Engineer: The target is a SAM-dependent methyltransferase from Pseudomonadota, or possibly one domain of it: MATDFEDACERHWQDAEILFRQERWANADHLYGFSAESGLKKLMLAFGMPFDTNKDMPSNTNDKKHIDTIWLRYETYRSGRCVTDYLLPSDNPFDDWRASQRYTHQQNFTQMTAEKHRNGAKQVQNILKQAKTDGAI

The starting design is a 73-residue minibinder: NKELLRLLKKAKKLIDKFKASGFEDDSLEKEGKAQKDKVYQLIEKMNSDEYQAAKKSMGGYVDEMEDEMNYIQ

Folding the sequences together gives this model.
């Protein structure tokens, strides 16, 4: 099975929005992180991120990371291709997102927790939409 | 293959300890990140034939450990 970052981004966003509306904060929060990570990796591919299709992974170890790191890695690829388009804020809304949180008790997650990461994932959604309209992806 | 297996087994021990700490031990997380980086640096240097041969020879252990390393940022 081959990686499809665009599908993963949209699929996780749609599911996170369903869970958010149902006040399922923990799983909504987690899926917003996956959505944002996937969306940024789609853009990074378009902007020249090396990807090994036989290993089905980014070629550079520094790109084999989660959204907390990928938010900042994205800029290294964007800035090599673009002057001002597709900018993300430098303040990383996912600096407190951790993959291990999928095992923590749901009481640790609130609407405020999920909204922070939702807003970050929405920024990625908006950049993806613009890039598709422009033909950049 | 022998070096990749060695690095994966070391990563497994660190991840298991990190899980046992309730994901709260910053020292174990830091060691896990360093070990994860060593694994992927070795994979990065392998050509695709070497990597696929290693996956086949280890009976799915490489794939299992790639999933396990996702517990580490």
């Amino acid at each position: 099975m081959a990686t499809d970052f665009e599908d993963a981004c949209e699929r996780h966003w749609q599911d996170a929005e369903i869970l958010f509306r149902q006040e399922r904060w923990a799983n909504a929060d987690h899926l917003y992180g996956f959505s944002a990570e996937s969306g940024l990796k789609k853009l990074m591919l378009a902007f020249g991120m090396p990807f090994d299709t036989n290993k089905d992974m980014p070629s550079n170890t520094n790109d084999k990371k989660h959204i907390d790191t990928i938010w900042l890695r994205y800029e290294t690829y964007r800035s090599g291709r673009c002057v001002t388009d597709y900018l993300l804020p430098s303040d990383n809304p996912f600096d407190d997102w951790r993959a291990s949180q999928r095992y923590t008790h749901q009481q640790n997650f609130t609407q405020m927790t999920a909204e922070k990461h939702r807003n970050g994932a929405k920024q990625v959604q908006n950049i993806l939409k613009q890039a598709k309209t422009d033909g950049a992806i | 293959n022998k070096e990749l297996l060695r690095l994966l087994k070391k990563a497994k021990k660190l991840i298991d300890k990190f899980k046992a700490s309730g994901f709260e031990d910053d020292s174990l997380e830091k060691e896990g990140k360093a070990q994860k980086d060593k694994v992927y640096q070795l994979i990065e240097k392998m050509n695709s034939d070497e990597y696929q041969a290693a996956k086949k020879s280890m009976g799915g252990y490489v794939d299992e450990m790639e999933d396990e390393m996702n517990y580490i940022q």

How does it sit on the target?

Analyst: The predictions can't place it with any confidence. All the structures and binding effects we discuss are computed, and would take experiments to confirm. Each trial modifies the baseline, meaning the best design so far.

Engineer: Trial 1 is Q73→L, at the binder's C-terminal tip, where we have no reliable contacts for the glutamine. What's the binding verdict?

Analyst: Favorable: predicted binding is far stronger, and this becomes the baseline. The binder now has a defined position, with L73 just grazing the target's H66. A nonpolar side chain may suit this spot, though so light a contact hardly explains so large a gain.

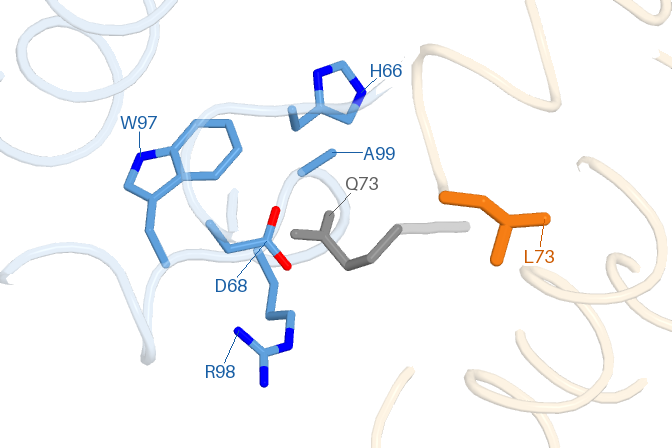
Q73→L near target residues H66, D68, W97, R98 and A99, with the old side chain gray, the new one orange and the target's residues blue. In every panel, a dashed line is a polar contact in that particular model; the discussion ignores those that don't recur across predictions.

Engineer: Trial 2 pairs M46→W with L73→Y. M46, in a binder loop, hydrogen-bonds through its backbone to the target's K55, and L73 brushes the target's H66. Does this variant hold on as well as before?

Analyst: No, it is predicted to hold on far less well. W46 keeps the backbone bond, Y73 skims the target's H66 and A99, and the binder's I72 gains contact with the target's Y103. Either bulky ring could be a poor fit, but the contacts don't say which.

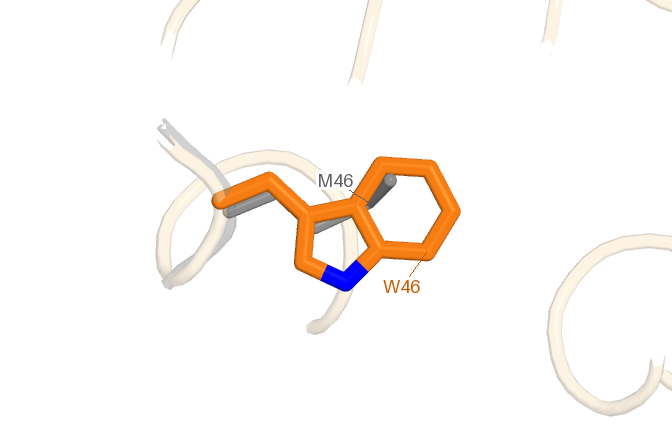
M46→W, with no target residue near enough to be drawn.

Engineer: In trial 3 we change F18, which lies in the binder's first helix against the target's S100. What happens when the binder carries F18→S?

Analyst: Binding is expected to deteriorate. S18 has no lasting contact with the target. The binder's E29 also loses its salt bridge to the target's R98, although I72 gains packing against the target's Y103. Serine is probably too small to replace the ring.

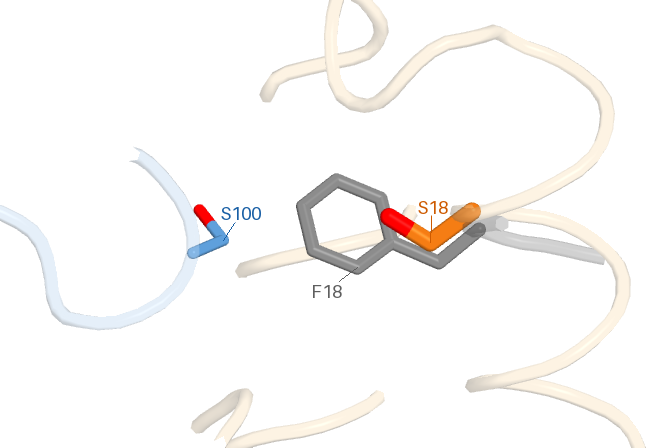
F18→S beside the target's S100.

Engineer: Trial 4 makes D26→R and E44→D in the second helix. D26 has no steady partner on the target. E44 rests against the target's S59 and hydrogen-bonds to its T61, including the backbone. What's the effect?

Analyst: Positive, as modelled, so both mutations join the baseline. D44 keeps the T61 bonds and adds a salt bridge to the target's K64. R26 sits near the like charge of the target's R98, and the binder's I43 and S48 lose their packing against the target's M57 and N54, respectively. The shorter acid may place its charge better, but neither mutation is tested alone.

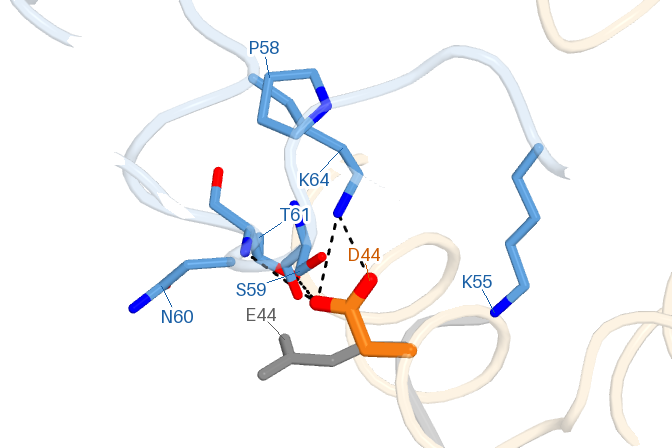
E44→D among target residues including S59, T61 and K64.

Engineer: K36, in the same helix, only brushes the target's K64. What happens if we go with K36→G for trial 5?

Analyst: Nothing really; predicted binding is roughly unchanged, and the baseline keeps lysine. G36 makes no stable target contact, while the binder's S48 returns to the target's N54 and N70 gains a hydrogen bond to the target's H66. The lysine seems to contribute little.

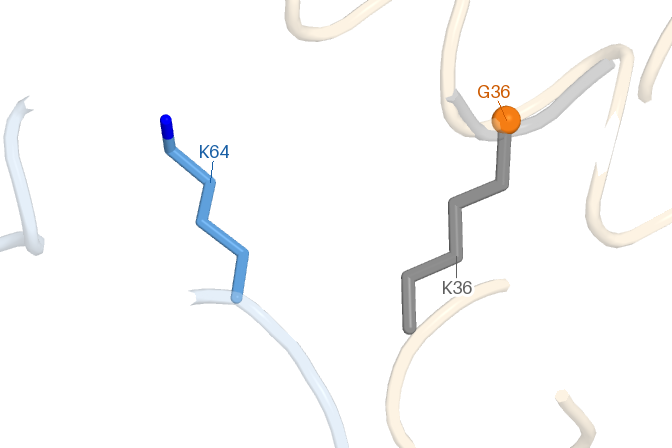
K36→G beside the target's K64.

Engineer: Trial 6 is Y71→N, in the fourth helix. The tyrosine lies against the target's R102 and Y103, and its backbone hydrogen-bonds to R102. How would you describe the impact?

Analyst: Positive, by the predictions, and N71 is carried forward. It still packs against both residues, but now bonds to R102 through its side chain. The binder's S48 also regains contact with the target's N54. A compact amide may be a better partner for that arginine than a large ring.

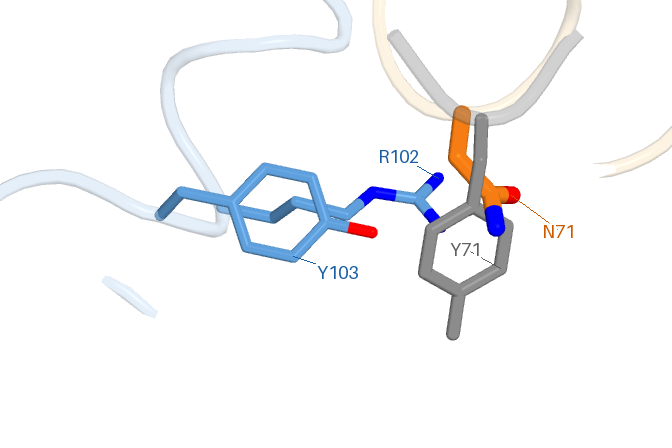
Y71→N with the target's R102 and Y103.

Engineer: Trial 7 combines two loop mutations, F23→T and M46→Q. F23 leans on the target's S100 and Y103, and M46 has its backbone bond to the target's K55. What's the verdict?

Analyst: Unfavorable: weaker predicted binding. T23 reaches S100 but not Y103, Q46 keeps the backbone bond, and the binder's Y40 loses its backbone bond to the target's T61. Lost aromatic packing is a plausible cause, though the two mutations can't be separated.

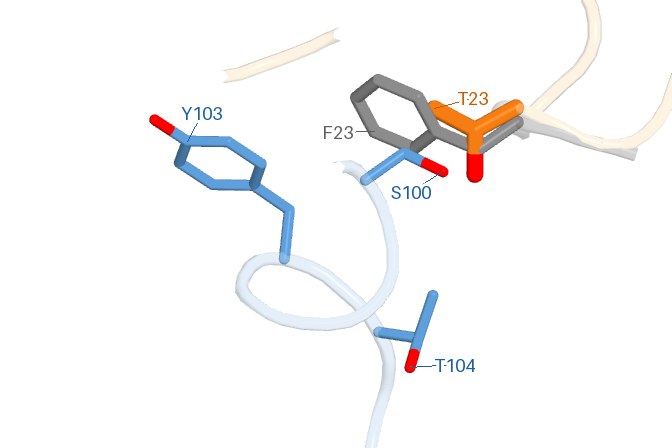
F23→T near the target's S100, Y103 and T104.

Engineer: Trial 8 is D44→K, replacing the aspartate that bonds to the target's T61 and pairs with its K64. Does the binder still hold on as well?

Analyst: No, its modelled hold is weaker. K44 only grazes the target's K55, S59 and T61. The binder's D37, Y40 and Q41 lose packing or backbone bonds to T61, although Q41 gains a side-chain bond there. A positive charge among the target's lysines probably unsettles this stretch of helix.

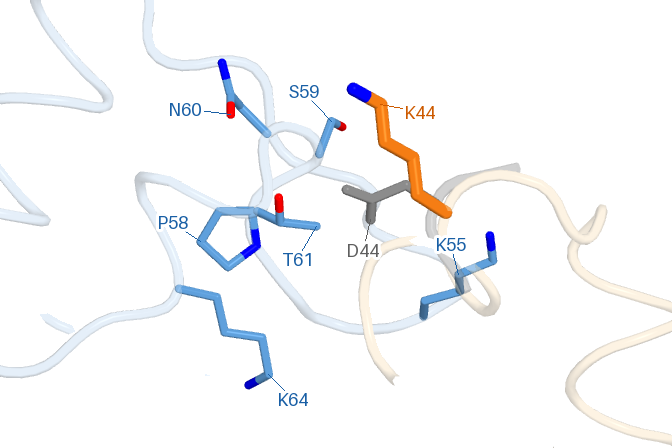
D44→K among target residues including K55, S59, T61 and K64.

Engineer: Trial 9 returns to the binder's F18, whose ring meets the target's S100. What happens with F18→T?

Analyst: Computed binding deteriorates. T18 has no persistent target contact, and the binder's K33 moving clear of the like-charged target R98 doesn't make up for it. As with serine, a small polar side chain apparently can't fill the ring's place.

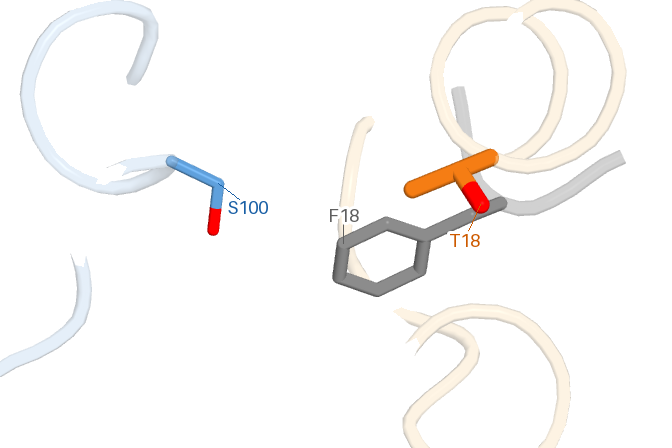
F18→T beside the target's S100.

Engineer: Trial 10 is D44→Y, again replacing the acid that engages the target's T61 and K64. The effect?

Analyst: Negative, and the predicted loss is large. Y44 lies against the target's S59, without the hydrogen bonds or salt bridge. The binder's D37, Y40 and Q41 again lose contacts with T61, which suggests that an acid at 44 helps seat its neighbors.

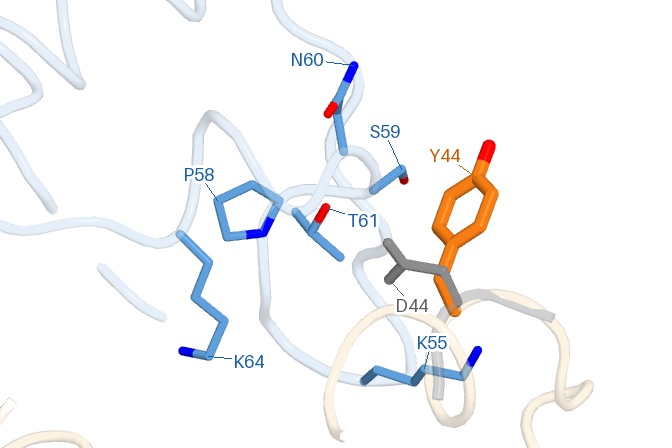
D44→Y among target residues including S59, T61 and K64.

Engineer: D37, in the second helix, touches the target's T61 and forms a salt bridge with its K65. What if we go with D37→E in trial 11?

Analyst: Predicted binding gets weaker. E37 still rests on T61, but the salt bridge disappears. The charge is the same, so the extra length probably puts the carboxylate in the wrong place.

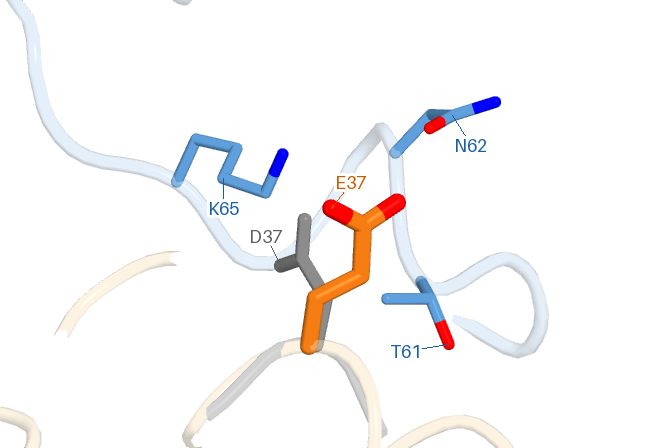
D37→E near the target's T61, N62 and K65.

Engineer: Trial 12 is Y40→V, a turn further along. Y40 nestles against the target's M57, T61 and K64, with a backbone hydrogen bond to T61. How would you describe the impact?

Analyst: Strongly negative, according to the predictions. The binder can no longer be placed reliably, so there are no new contacts to read. Valine likely lacks the reach to span those residues, and it is also a poor helix former.

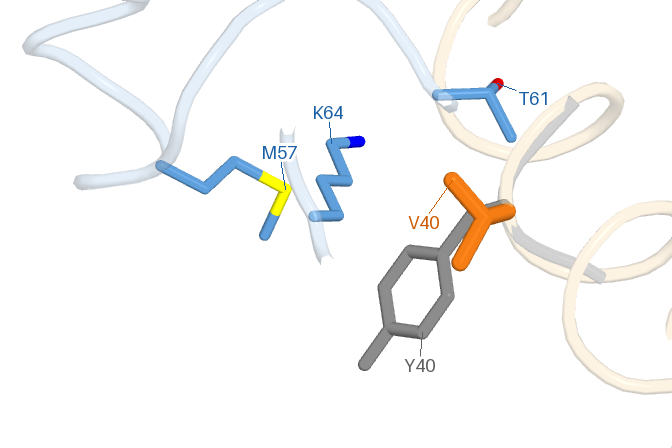
Y40→V with the target's M57, T61 and K64.

Engineer: Trial 13 combines Y40→Q and N71→K. Y40 covers that same patch, while N71 bonds to the target's R102 and lies against both it and Y103. What's the verdict?

Analyst: Unfavorable: far weaker computed binding, with no dependable placement. Glutamine gives up the ring's broad surface, and lysine may be repelled by R102. Either or both could be responsible.

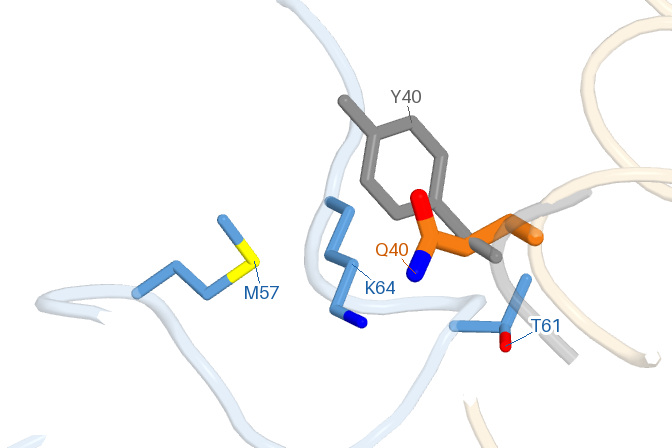
Y40→Q with the target's M57, T61 and K64.

Engineer: Trial 14 is E29→L, early in the second helix, where the glutamate forms a salt bridge with the target's R98. Does this variant hold on as well?

Analyst: No, it is expected to hold on far less well. L29 makes only glancing contact with R98, and the binder's S48 leaves the target's N54. The acid may matter especially because the baseline puts its own positive R26 and K33 close to that arginine.

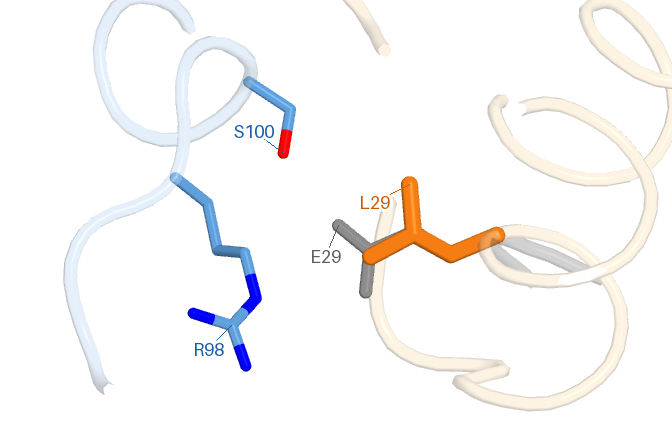
E29→L near the target's R98 and S100.

Engineer: Q41, also in the second helix, sits against the target's T61 and bonds to it through the binder's backbone. What happens in trial 15, with Q41→E?

Analyst: Predicted binding stays about level, so the baseline keeps glutamine. E41 makes the same contacts. The two side chains are similar in shape, and the added charge finds no salt bridge.

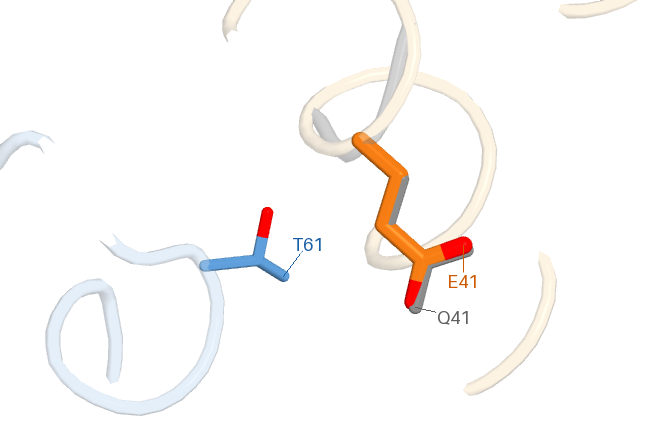
Q41→E beside the target's T61.

Engineer: Trial 16 is L73→R. In the current baseline, that terminal leucine lightly touches the target's H66 and A99. What's the effect?

Analyst: Negative, by a wide margin in the predictions, and the binder's position becomes uncertain. Glutamine here also goes with an uncertain position, so the site may prefer a moderately sized nonpolar residue. Leucine's faint contacts don't explain that sensitivity.

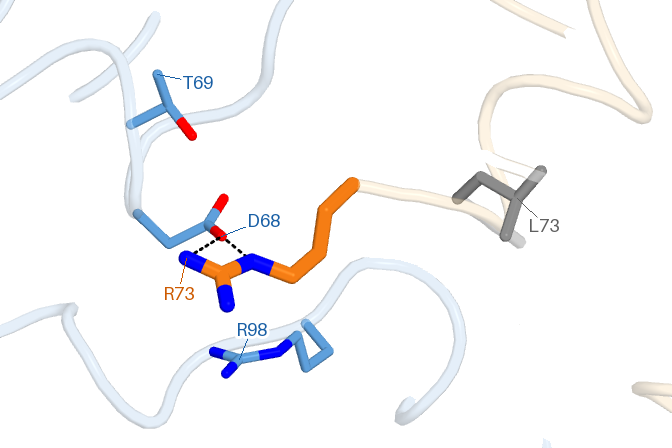
L73→R near the target's D68, T69 and R98.

Engineer: Trial 17 has Y40→T and I72→M. Y40 spans the target's M57, T61 and K64, and I72, in the fourth helix, rests on the target's Y103. What happens if we go with both?

Analyst: Modelled binding gets much weaker. T40 hydrogen-bonds to T61 and touches K64, but neither it nor the binder's Y51 now packs against M57. M72 stays on Y103. Losing the tyrosine is the likelier cause, given Y40→V, though methionine could contribute.

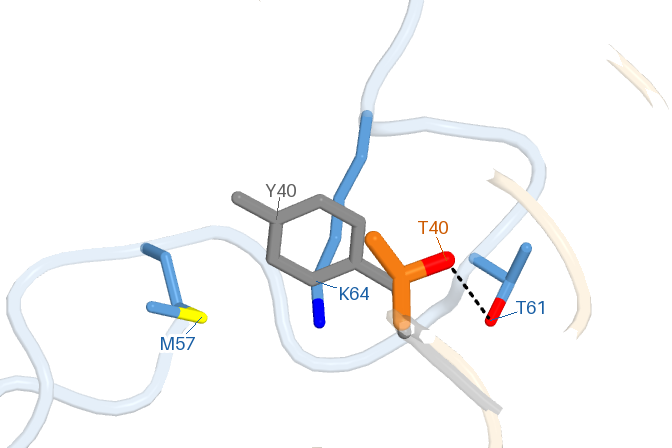
Y40→T with the target's M57, T61 and K64.

Engineer: Trial 18 is Q41→L, replacing the glutamine that has packing and a backbone bond with the target's T61. How would you describe the impact?

Analyst: Negligible, as computed, and the baseline stands. L41 preserves both contacts. Since an amide, an acid and a hydrocarbon fare alike, this position probably works mainly through its backbone and nonspecific packing.

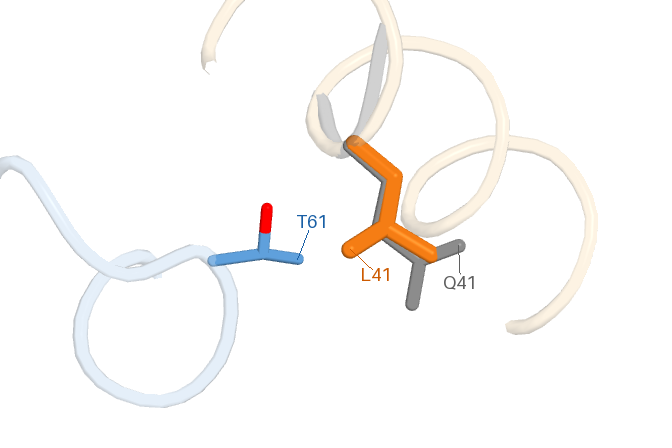
Q41→L beside the target's T61.

Engineer: Which design comes out best overall?

Analyst: The one from trial 6, carrying D26→R, E44→D, Y71→N and Q73→L: NKELLRLLKKAKKLIDKFKASGFEDRSLEKEGKAQKDKVYQLIDKMNSDEYQAAKKSMGGYVDEMEDEMNNIL

It is predicted to bind far better than the start, with a confidently modelled interface.

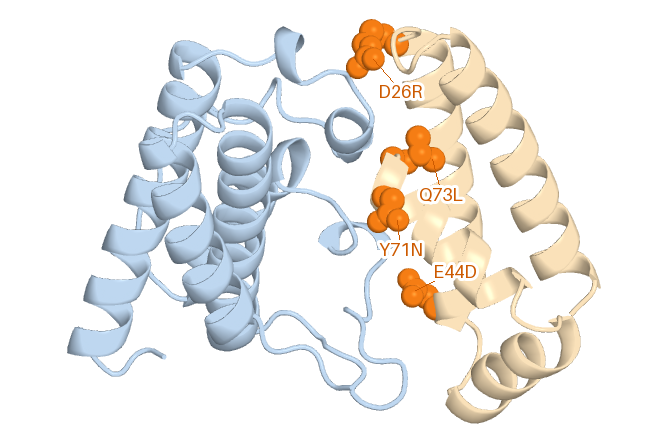
The whole final complex, with the target pale blue, the binder pale orange and the side chains that differ from the start as orange spheres.

Engineer: So what does this target want from a binder?

Analyst: The predictions favor a helix that presents acids to the target's positively charged loops: the binder's E29 to R98, D37 to K65, and D44 to K64, with D44 also bonding to the target's T61. Length matters along with charge, since aspartate beats glutamate at 37. The same preference at 44 is less certain, because it arrives together with R26.

They also favor aromatic packing, above all the binder's Y40 across the target's M57, T61 and K64. F18 against the target's S100 helps too, as probably does F23 against S100 and Y103. At the binder's C-terminal end, they prefer a small hydrogen-bonding residue at 71, facing the target's R102, and leucine at 73. Binder positions 36 and 41 tolerate the substitutions tried.

For predicted binding, avoid replacing the acids at 29 and 44 with uncharged residues, making 44 or 73 positive, lengthening the acid at 37, or trading the rings at 18 and 40 for small side chains.